The target was a DUF4242 domain-containing protein from Bacteroidota, and the sequence used may represent just one domain of it.

Target sequence: MFVIAHHFIQQPEEFWAAAQQGSASLPSHLKIHSVFPSRDMRTGTCVWEAASVNDVQSYLDEKMSSMAKNVCYEVNDTMALGLPQKTMEAAATAG

The site spanned a helical stretch, part of a strand and the loop after it. Facing it was a 64-residue minibinder that made contact through two helices and their adjoining loops.

Starting binder: QAYNIPFPSPAVRRAFEESAPKMTRYMRRLRETGGDVDADEETRRLYAANAIAMRNYFEALRRS

The predicted pose of the binder on its target:
Amino acid sequence: MFVIAHHFIQQPEEFWAAAQQGSASLPSHLKIHSVFPSRDMRTGTCVWEAASVNDVQSYLDEKMSSMAKNVCYEVNDTMALGLPQKTMEAAATAG
Amino acid sequence: QAYNIPFPSPAVRRAFEESAPKMTRYMRRLRETGGDVDADEETRRLYAANAIAMRNYFEALRRS
Repeated sequence: MFVIAHHFIQQPEEFWAAAQQGSASLPSHLKIHSVFPSRDMRTGTCVWEAASVNDVQSYLDEKMSSMAKNVCYEVNDTMALGLPQKTMEAAATAG
Repeated sequence: QAYNIPFPSPAVRRAFEESAPKMTRYMRRLRETGGDVDADEETRRLYAANAIAMRNYFEALRRS
């Protein structure tokens, strides 16, 4: 499924450094497709692919909650426009 | 400086190393200007450099 994460960032320099480093070594059950930081870097919206919303929410709470409030929810993929092609469901079950 | 990250490819490592210092420099400039994204020409220049480098990084990551 696709998961949206909204970031309300209290520590922008720390948050984005940690986010960029984490994105390079994500666990295999998580994929990030899109990253949309605001121009002032104090908010961000990301598109994830995972088996559940909690997989994304719990990862962000573990790694990032000291630096930002992170709000995750499932995308309505039948009504959405501009979603990437799904890769994780096939890759996760094959790997 | 070597980053202690298990990058998925050499291309991702190179794009990360190009983008990380530009992101840091832009965010420091934002802090110095009170968060004004259009404070001056230097701020706009650092924004543009960071935007290009981050796009290149995520494109490299997506292809890996």

On the target, the helical stretch presented Pro12, Glu13, Trp16, Gln20, Gln21, Ser23 and Ala24, the strand carried Val35, and the loop held Arg39, Asp40 and Met41. All structures and effects on binding were computed with a model, not measured. Each variant made one mutation in the baseline, the best binder up to that point, and was compared with it.

The first variant, p.Tyr47Met, replaced a tyrosine in the binder's second helix that lay against target Arg39. Predicted binding was essentially unchanged, and the baseline kept Tyr47. Methionine rested on the same arginine, suggesting that the aromatic ring offered little that a flexible, uncharged side chain could not.

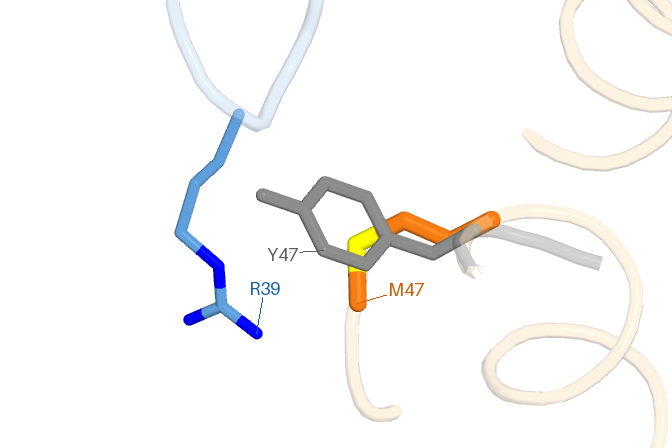
The p.Tyr47Met mutation beside target Arg39, with the old side chain in gray, the new one in orange and the target in blue. In every panel, a dashed line is a polar contact in that particular model; only those that persist from model to model count as bonds in the text.

In the first helix, p.Phe16Asn changed a residue that packed against target Gln20 and Gln21. The modelled interaction got weaker, so Phe16 stayed. The asparagine could not be placed with confidence, which left its contacts unknown, but losing the ring's broad packing surface was a plausible cause.

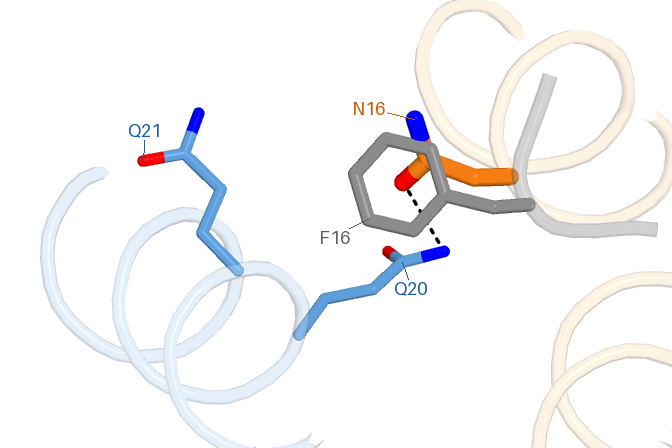
The p.Phe16Asn mutation with target Gln20 and Gln21.

The mutation p.Asn4Asp put a negative charge in the binder's N-terminal loop, where asparagine had made no lasting contact with the target. It had no appreciable effect on predicted affinity and was not kept. Aspartate found no steady partner either, which probably explained the indifference.

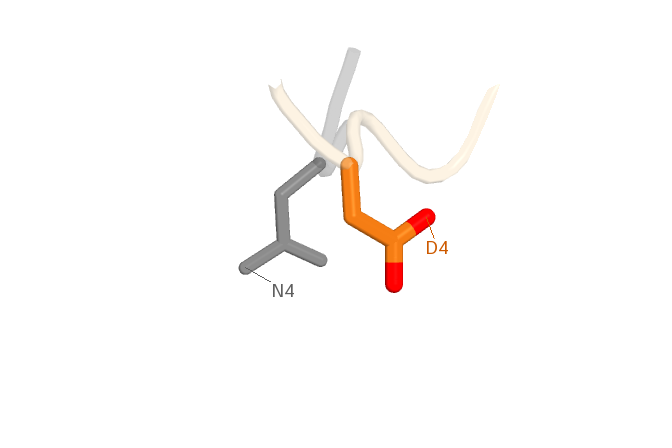
The p.Asn4Asp mutation, with no target residue near enough to be drawn.

With p.Met27Leu, a branched side chain replaced a first-helix methionine that sat among target Pro12, Glu13, Trp16 and Met41. This was predicted to improve binding, and Leu27 entered the baseline. Leucine touched the same residues, while binder Arg31 now packed against target Glu13, its salt-bridge partner. Being less flexible than methionine, leucine may have fitted this largely nonpolar patch at a smaller cost in conformational freedom.

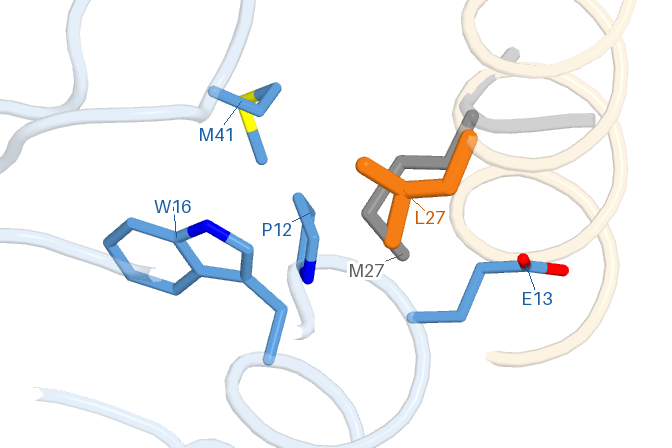
The p.Met27Leu mutation among target Pro12, Glu13, Trp16 and Met41.

The variant p.Tyr47Glu introduced an acid in place of a tyrosine that, in this baseline, only grazed target Arg39. Predicted binding was much stronger, and Glu47 was carried forward. The glutamate formed a salt bridge with that arginine. Since uncharged methionine had made no difference here, the complementary charge was the likely source of the gain.

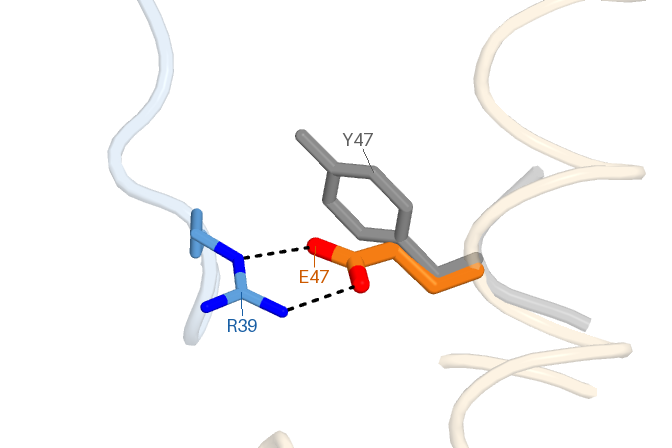
The p.Tyr47Glu mutation next to target Arg39.

In p.Met23Glu, an acid replaced a first-helix methionine that lay on target Trp16 and Gln20. Predicted affinity was far lower, and Met23 was retained. Glutamate still touched the tryptophan and made a hydrogen bond to the backbone of target Ala17, but no longer packed on Gln20. That bond probably could not repay the cost of stripping water from a carboxylate beside a hydrophobic ring.

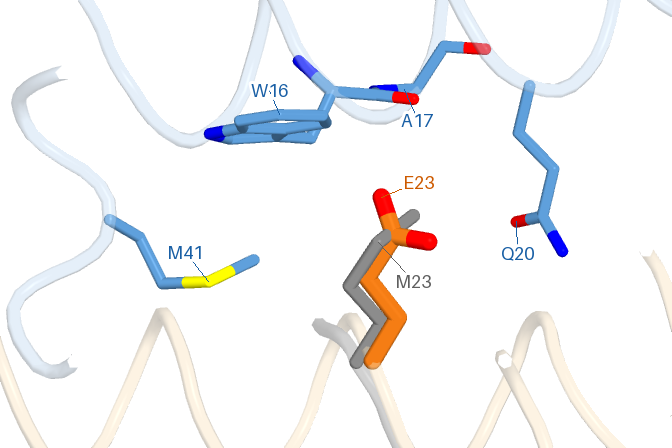
The p.Met23Glu mutation with target Trp16, Ala17, Gln20 and Met41.

Next, p.Leu27Met restored the starting residue where leucine contacted target Pro12, Glu13, Trp16 and Met41. The modelled interaction became much weaker, so the baseline kept Leu27. Methionine reached the same partners, and the contacts alone did not explain the size of the loss. Both directions of the exchange favored leucine, however, consistent with a preference for its shape or lower flexibility.

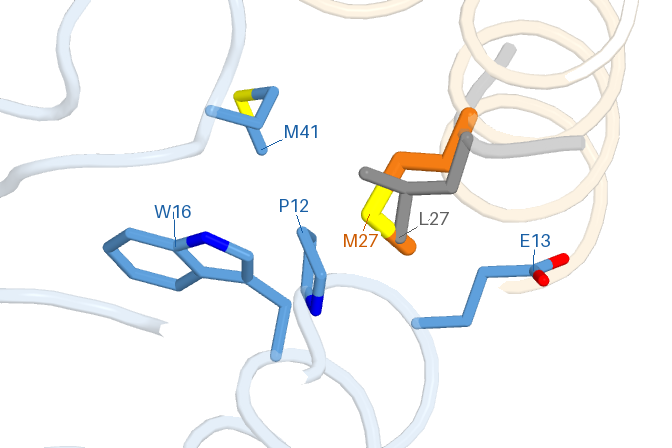
The p.Leu27Met mutation among target Pro12, Glu13, Trp16 and Met41.

Further along the first helix, p.Leu30Trp enlarged a side chain that leaned on target Asp40 and Met41. By the model, this variant was far less likely to bind, and it was dropped. Tryptophan packed against target Pro12, Asp40 and Arg42 and hydrogen-bonded to the Asp40 backbone. Meanwhile, binder Met23 lost target Gln20, binder Leu27 lost target Pro12, and binder Tyr26 lost its hydrogen bond to the backbone of target Arg39. The bulky ring appeared to make its own contacts by displacing those of its neighbors.

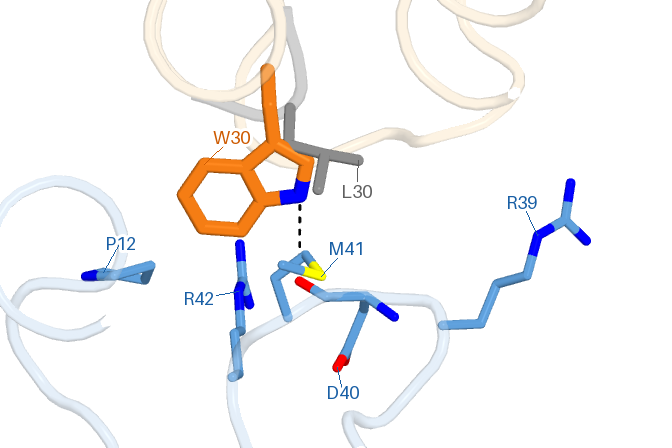
The p.Leu30Trp mutation with target Pro12, Arg39, Asp40, Met41 and Arg42.

In the second helix, p.Met54Phe enlarged a side chain that touched target Gln20. Predicted affinity was higher, and Phe54 joined the baseline. The ring lay against a different set of target residues: Trp16, Val35, Pro37 and Met41. Target Met41 also gained a contact with binder Met23 while losing one with binder Leu30. Phenylalanine probably helped by covering a hydrophobic patch where the target's helix, strand and loop met.

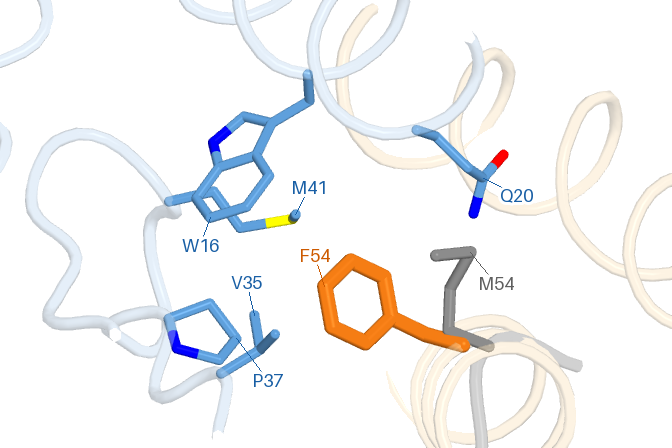
The p.Met54Phe mutation with target Trp16, Gln20, Val35, Pro37 and Met41.

The mutation p.Phe16Leu substituted an aliphatic side chain for the ring that spanned target Gln20 and Gln21. It was predicted to impair binding and was not adopted. Leucine reached only Gln20. Together with the asparagine result, this suggested that the position needed the size or flat face of phenylalanine, and that hydrophobicity alone was not enough.

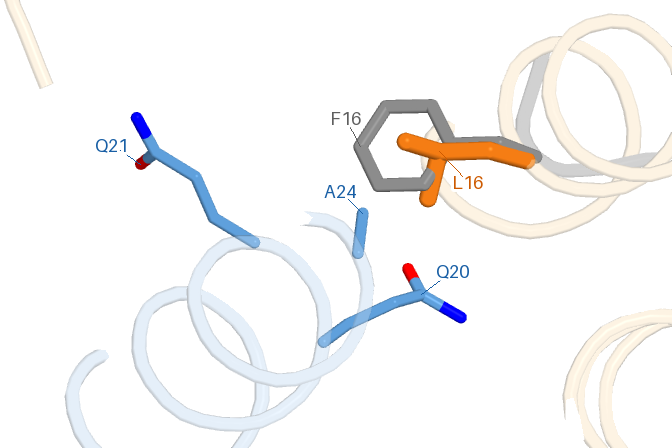
The p.Phe16Leu mutation near target Gln20, Gln21 and Ala24.

With p.Glu47Lys, lysine took the place of the glutamate paired with target Arg39. Predicted binding was far weaker, leaving Glu47 in the baseline. Lysine brought a positive charge close to the arginine. Binder Met23 and Tyr26 both came away from target Met41, and Tyr26 also lost its bond to the target Arg39 backbone. Repulsion in place of attraction seemed to have loosened the hold on this whole loop.

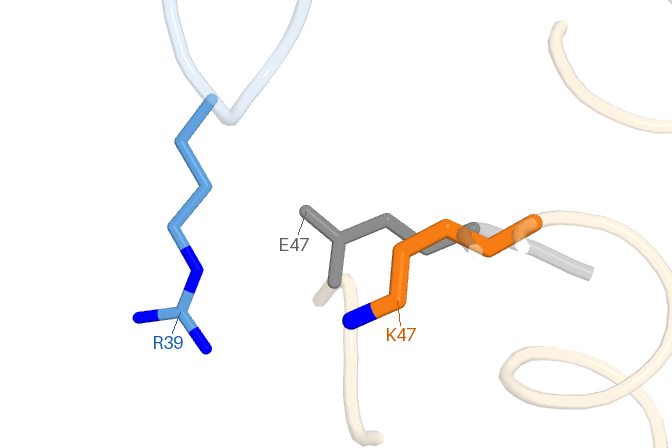
The p.Glu47Lys mutation beside target Arg39.

The variant p.Ser19Tyr altered a first-helix serine that hydrogen-bonded to target Gln20. The modelled interaction weakened sharply, and Ser19 stayed. Tyrosine packed on the glutamine without that bond, while binder Phe54 lost target Trp16 and Met41, and binder Tyr57 stopped packing on target Gln20. There was probably too little room for the ring, which may have wedged the surfaces apart.

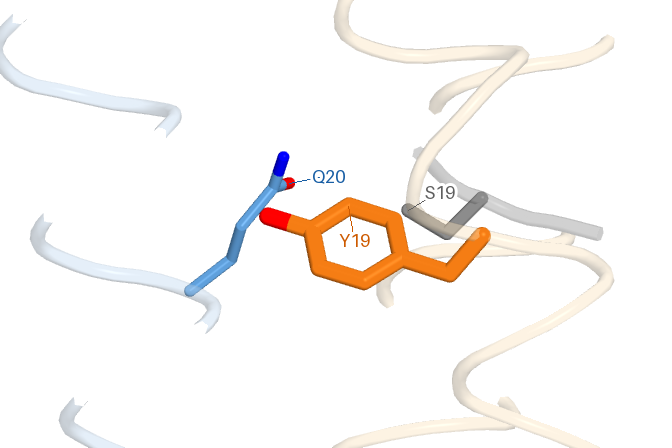
The p.Ser19Tyr mutation next to target Gln20.

Near the start of the first helix, p.Pro10Glu replaced a proline that had no consistent contact with the target. The variant was about as likely to bind as the baseline, by the model, and Pro10 remained. Glutamate did not engage the target either, as would be expected for a position outside the interface.

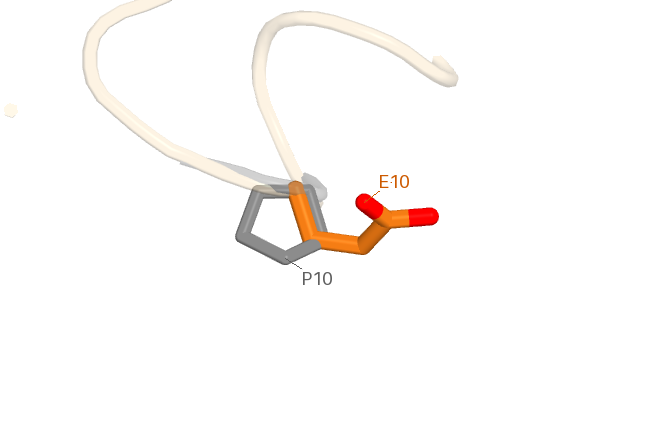
The p.Pro10Glu mutation, with no target residue close enough to appear.

The mutation p.Glu47Asp shortened, by one methylene group, the acid that formed a salt bridge with target Arg39. Predicted affinity was lower, so glutamate was kept. Aspartate still made the bridge, and no lost contact accounted for the difference. The longer glutamate may have met the arginine with better geometry or less strain.

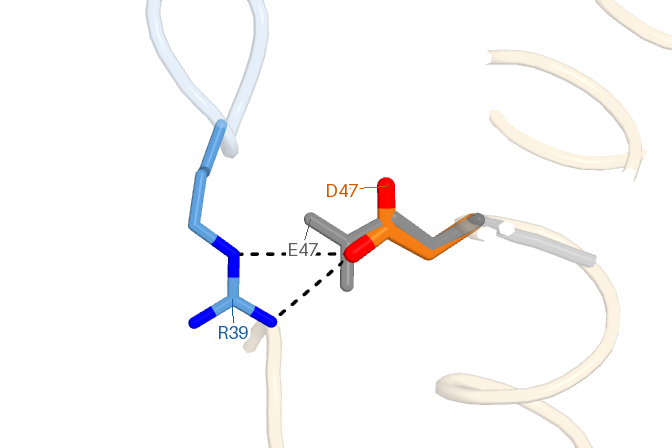
The p.Glu47Asp mutation with target Arg39.

In the N-terminal loop, p.Ile5Leu moved the branch point of a side chain that rested on target Gln21. The modelled interaction held about steady, and the baseline kept Ile5. Leucine touched the same glutamine, suggesting that this contact did not depend on the exact shape of the aliphatic group.

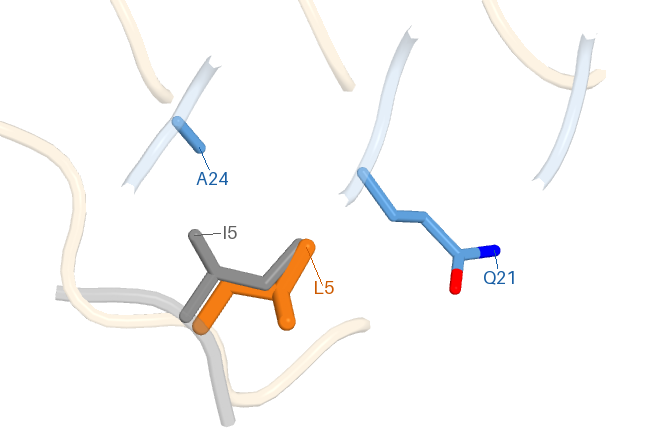
The p.Ile5Leu mutation near target Gln21 and Ala24.

In the loop between the binder's helices, p.Gly35Arg added a long, charged side chain where glycine had only brushed target Asp40. The change was predicted to impair binding and was set aside. Arginine reached target Pro12 and Arg42, placing two positive charges close together. Their repulsion may have outweighed the added packing, although the loop could also have depended on glycine's backbone flexibility.

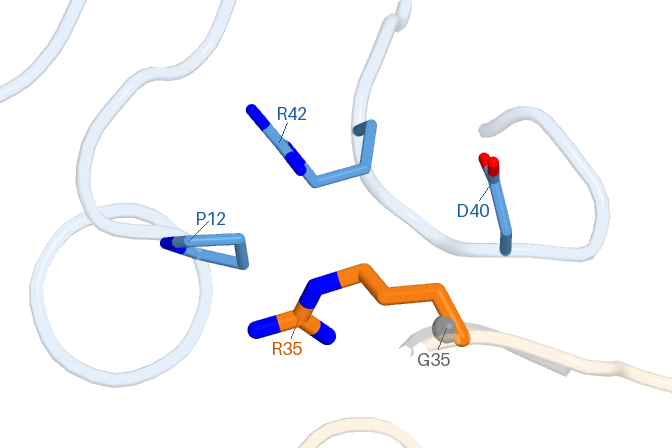
The p.Gly35Arg mutation with target Pro12, Asp40 and Arg42.

The variant p.Arg28His changed a first-helix arginine that was in marginal contact with target Glu13. Predicted binding was much the same, and Arg28 was left in place. Histidine both packed against the glutamate and hydrogen-bonded to it. These contacts brought no evident benefit, perhaps because the new bond merely replaced one with water.

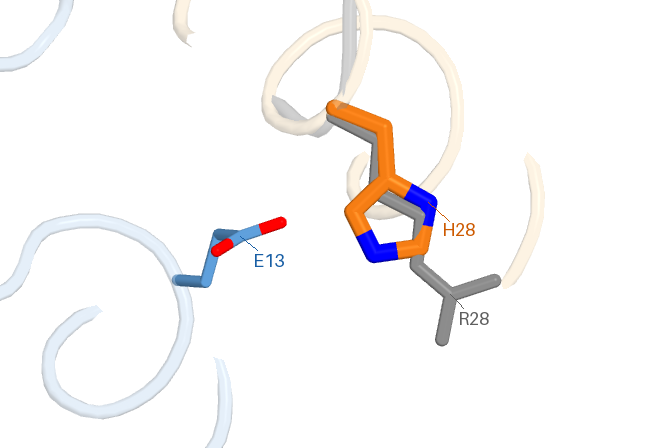
The p.Arg28His mutation beside target Glu13.

With p.Tyr26Trp, an indole replaced a first-helix phenol that hydrogen-bonded to the backbone of target Arg39 and lay on target Met41. The model rated this variant less likely to bind, and Tyr26 was retained. Tryptophan only skimmed those residues, and the bond disappeared. Binder Leu30 gained target Met41 and binder Phe58 gained target Ile32 and His33, but binder Met23 lost target Gln20 and binder Phe54 lost target Trp16 and Pro37. The missing bond and the shifted packing probably both contributed.

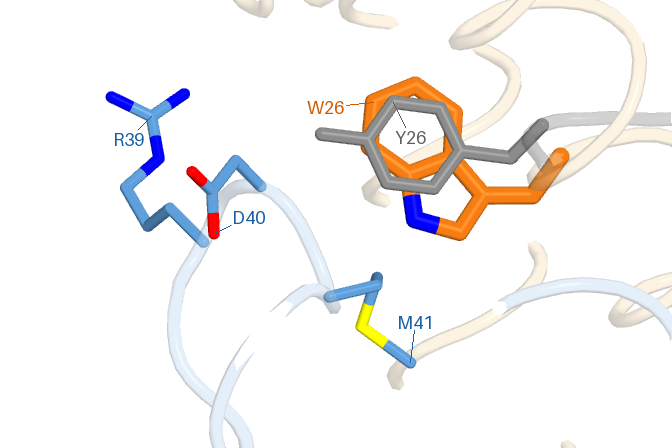
The p.Tyr26Trp mutation with target Arg39, Asp40 and Met41.

In the second helix, p.Tyr57Gln replaced a tyrosine that packed on target Gln20 and hydrogen-bonded to target Ser23 and the backbone of target Gln20 and Ala24. Predicted affinity fell steeply, and the baseline kept Tyr57. Glutamine bonded only to Gln20, through that residue's backbone and side chain. Elsewhere, the backbone of binder Arg28 bonded to target Glu13, and binder Phe58 and Leu61 reached target His33 and Ala24, respectively. However, binder Tyr26 lost target Arg39 and Met41, and binder Leu27 lost target Pro12. The rigid tyrosine, with its well-placed hydroxyl, may have helped set the position of the whole binder.

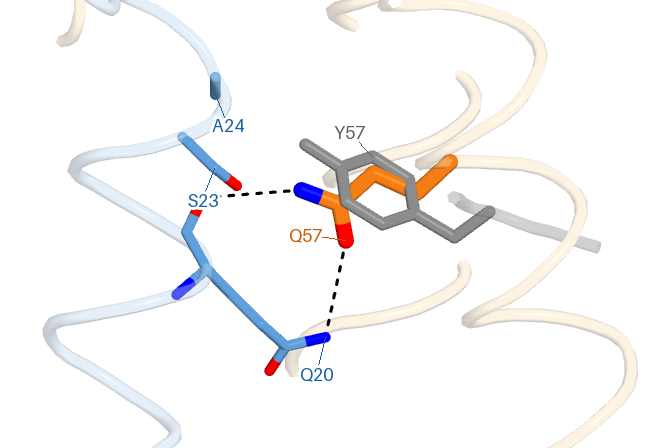
The p.Tyr57Gln mutation with target Gln20, Ser23 and Ala24.

The best design overall combined p.Met27Leu, p.Tyr47Glu and p.Met54Phe. Its predicted binding was much stronger than that of the starting binder, and its interface was modelled with confidence.

Final binder: QAYNIPFPSPAVRRAFEESAPKMTRYLRRLRETGGDVDADEETRRLEAANAIAFRNYFEALRRS

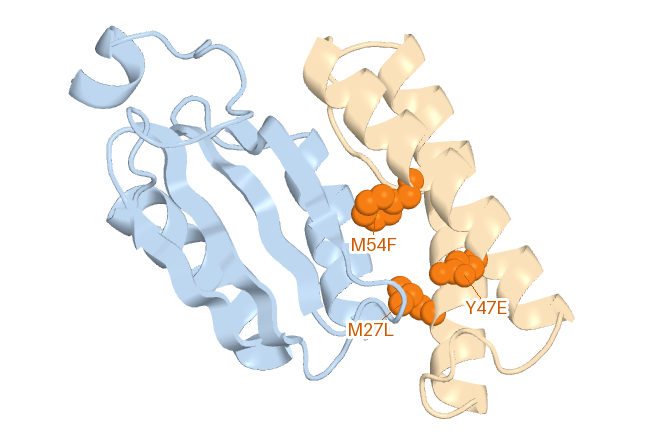
The whole final complex, with the target in pale blue, the binder in pale orange and the side chains that differ from the start as orange spheres.

Taken together, the predictions favored a hydrophobic center built around target Trp16 and Met41. Binder Met23, Leu27 and Phe54 all converged there, with leucine preferred to methionine at position 27 and the ring at position 54 extending onto target Val35 and Pro37. Beside this center, they favored an acid at binder position 47 to pair with target Arg39, and glutamate did better than aspartate. Binder Tyr26 held the same target loop through a hydrogen bond to its backbone.

Around target Gln20, the model preferred an aromatic ring at binder position 16, a small hydrogen-bonding serine at position 19, and a tyrosine at position 57 that could both pack and form hydrogen bonds. Salt bridges from binder Arg31 to target Glu13 and from binder Asp38 to target Arg39 were also present, though neither binder residue was mutated. Binder positions 4, 5, 10 and 28 each tolerated the one substitution tried.

The predictions argued against an acid at binder position 23, positive charge near target Arg39 or Arg42, larger rings at binder positions 19, 26 and 30, and removal of the rings at positions 16 and 57. Added bulk was favored at position 54, where it met a hydrophobic patch and left the neighboring contacts largely intact.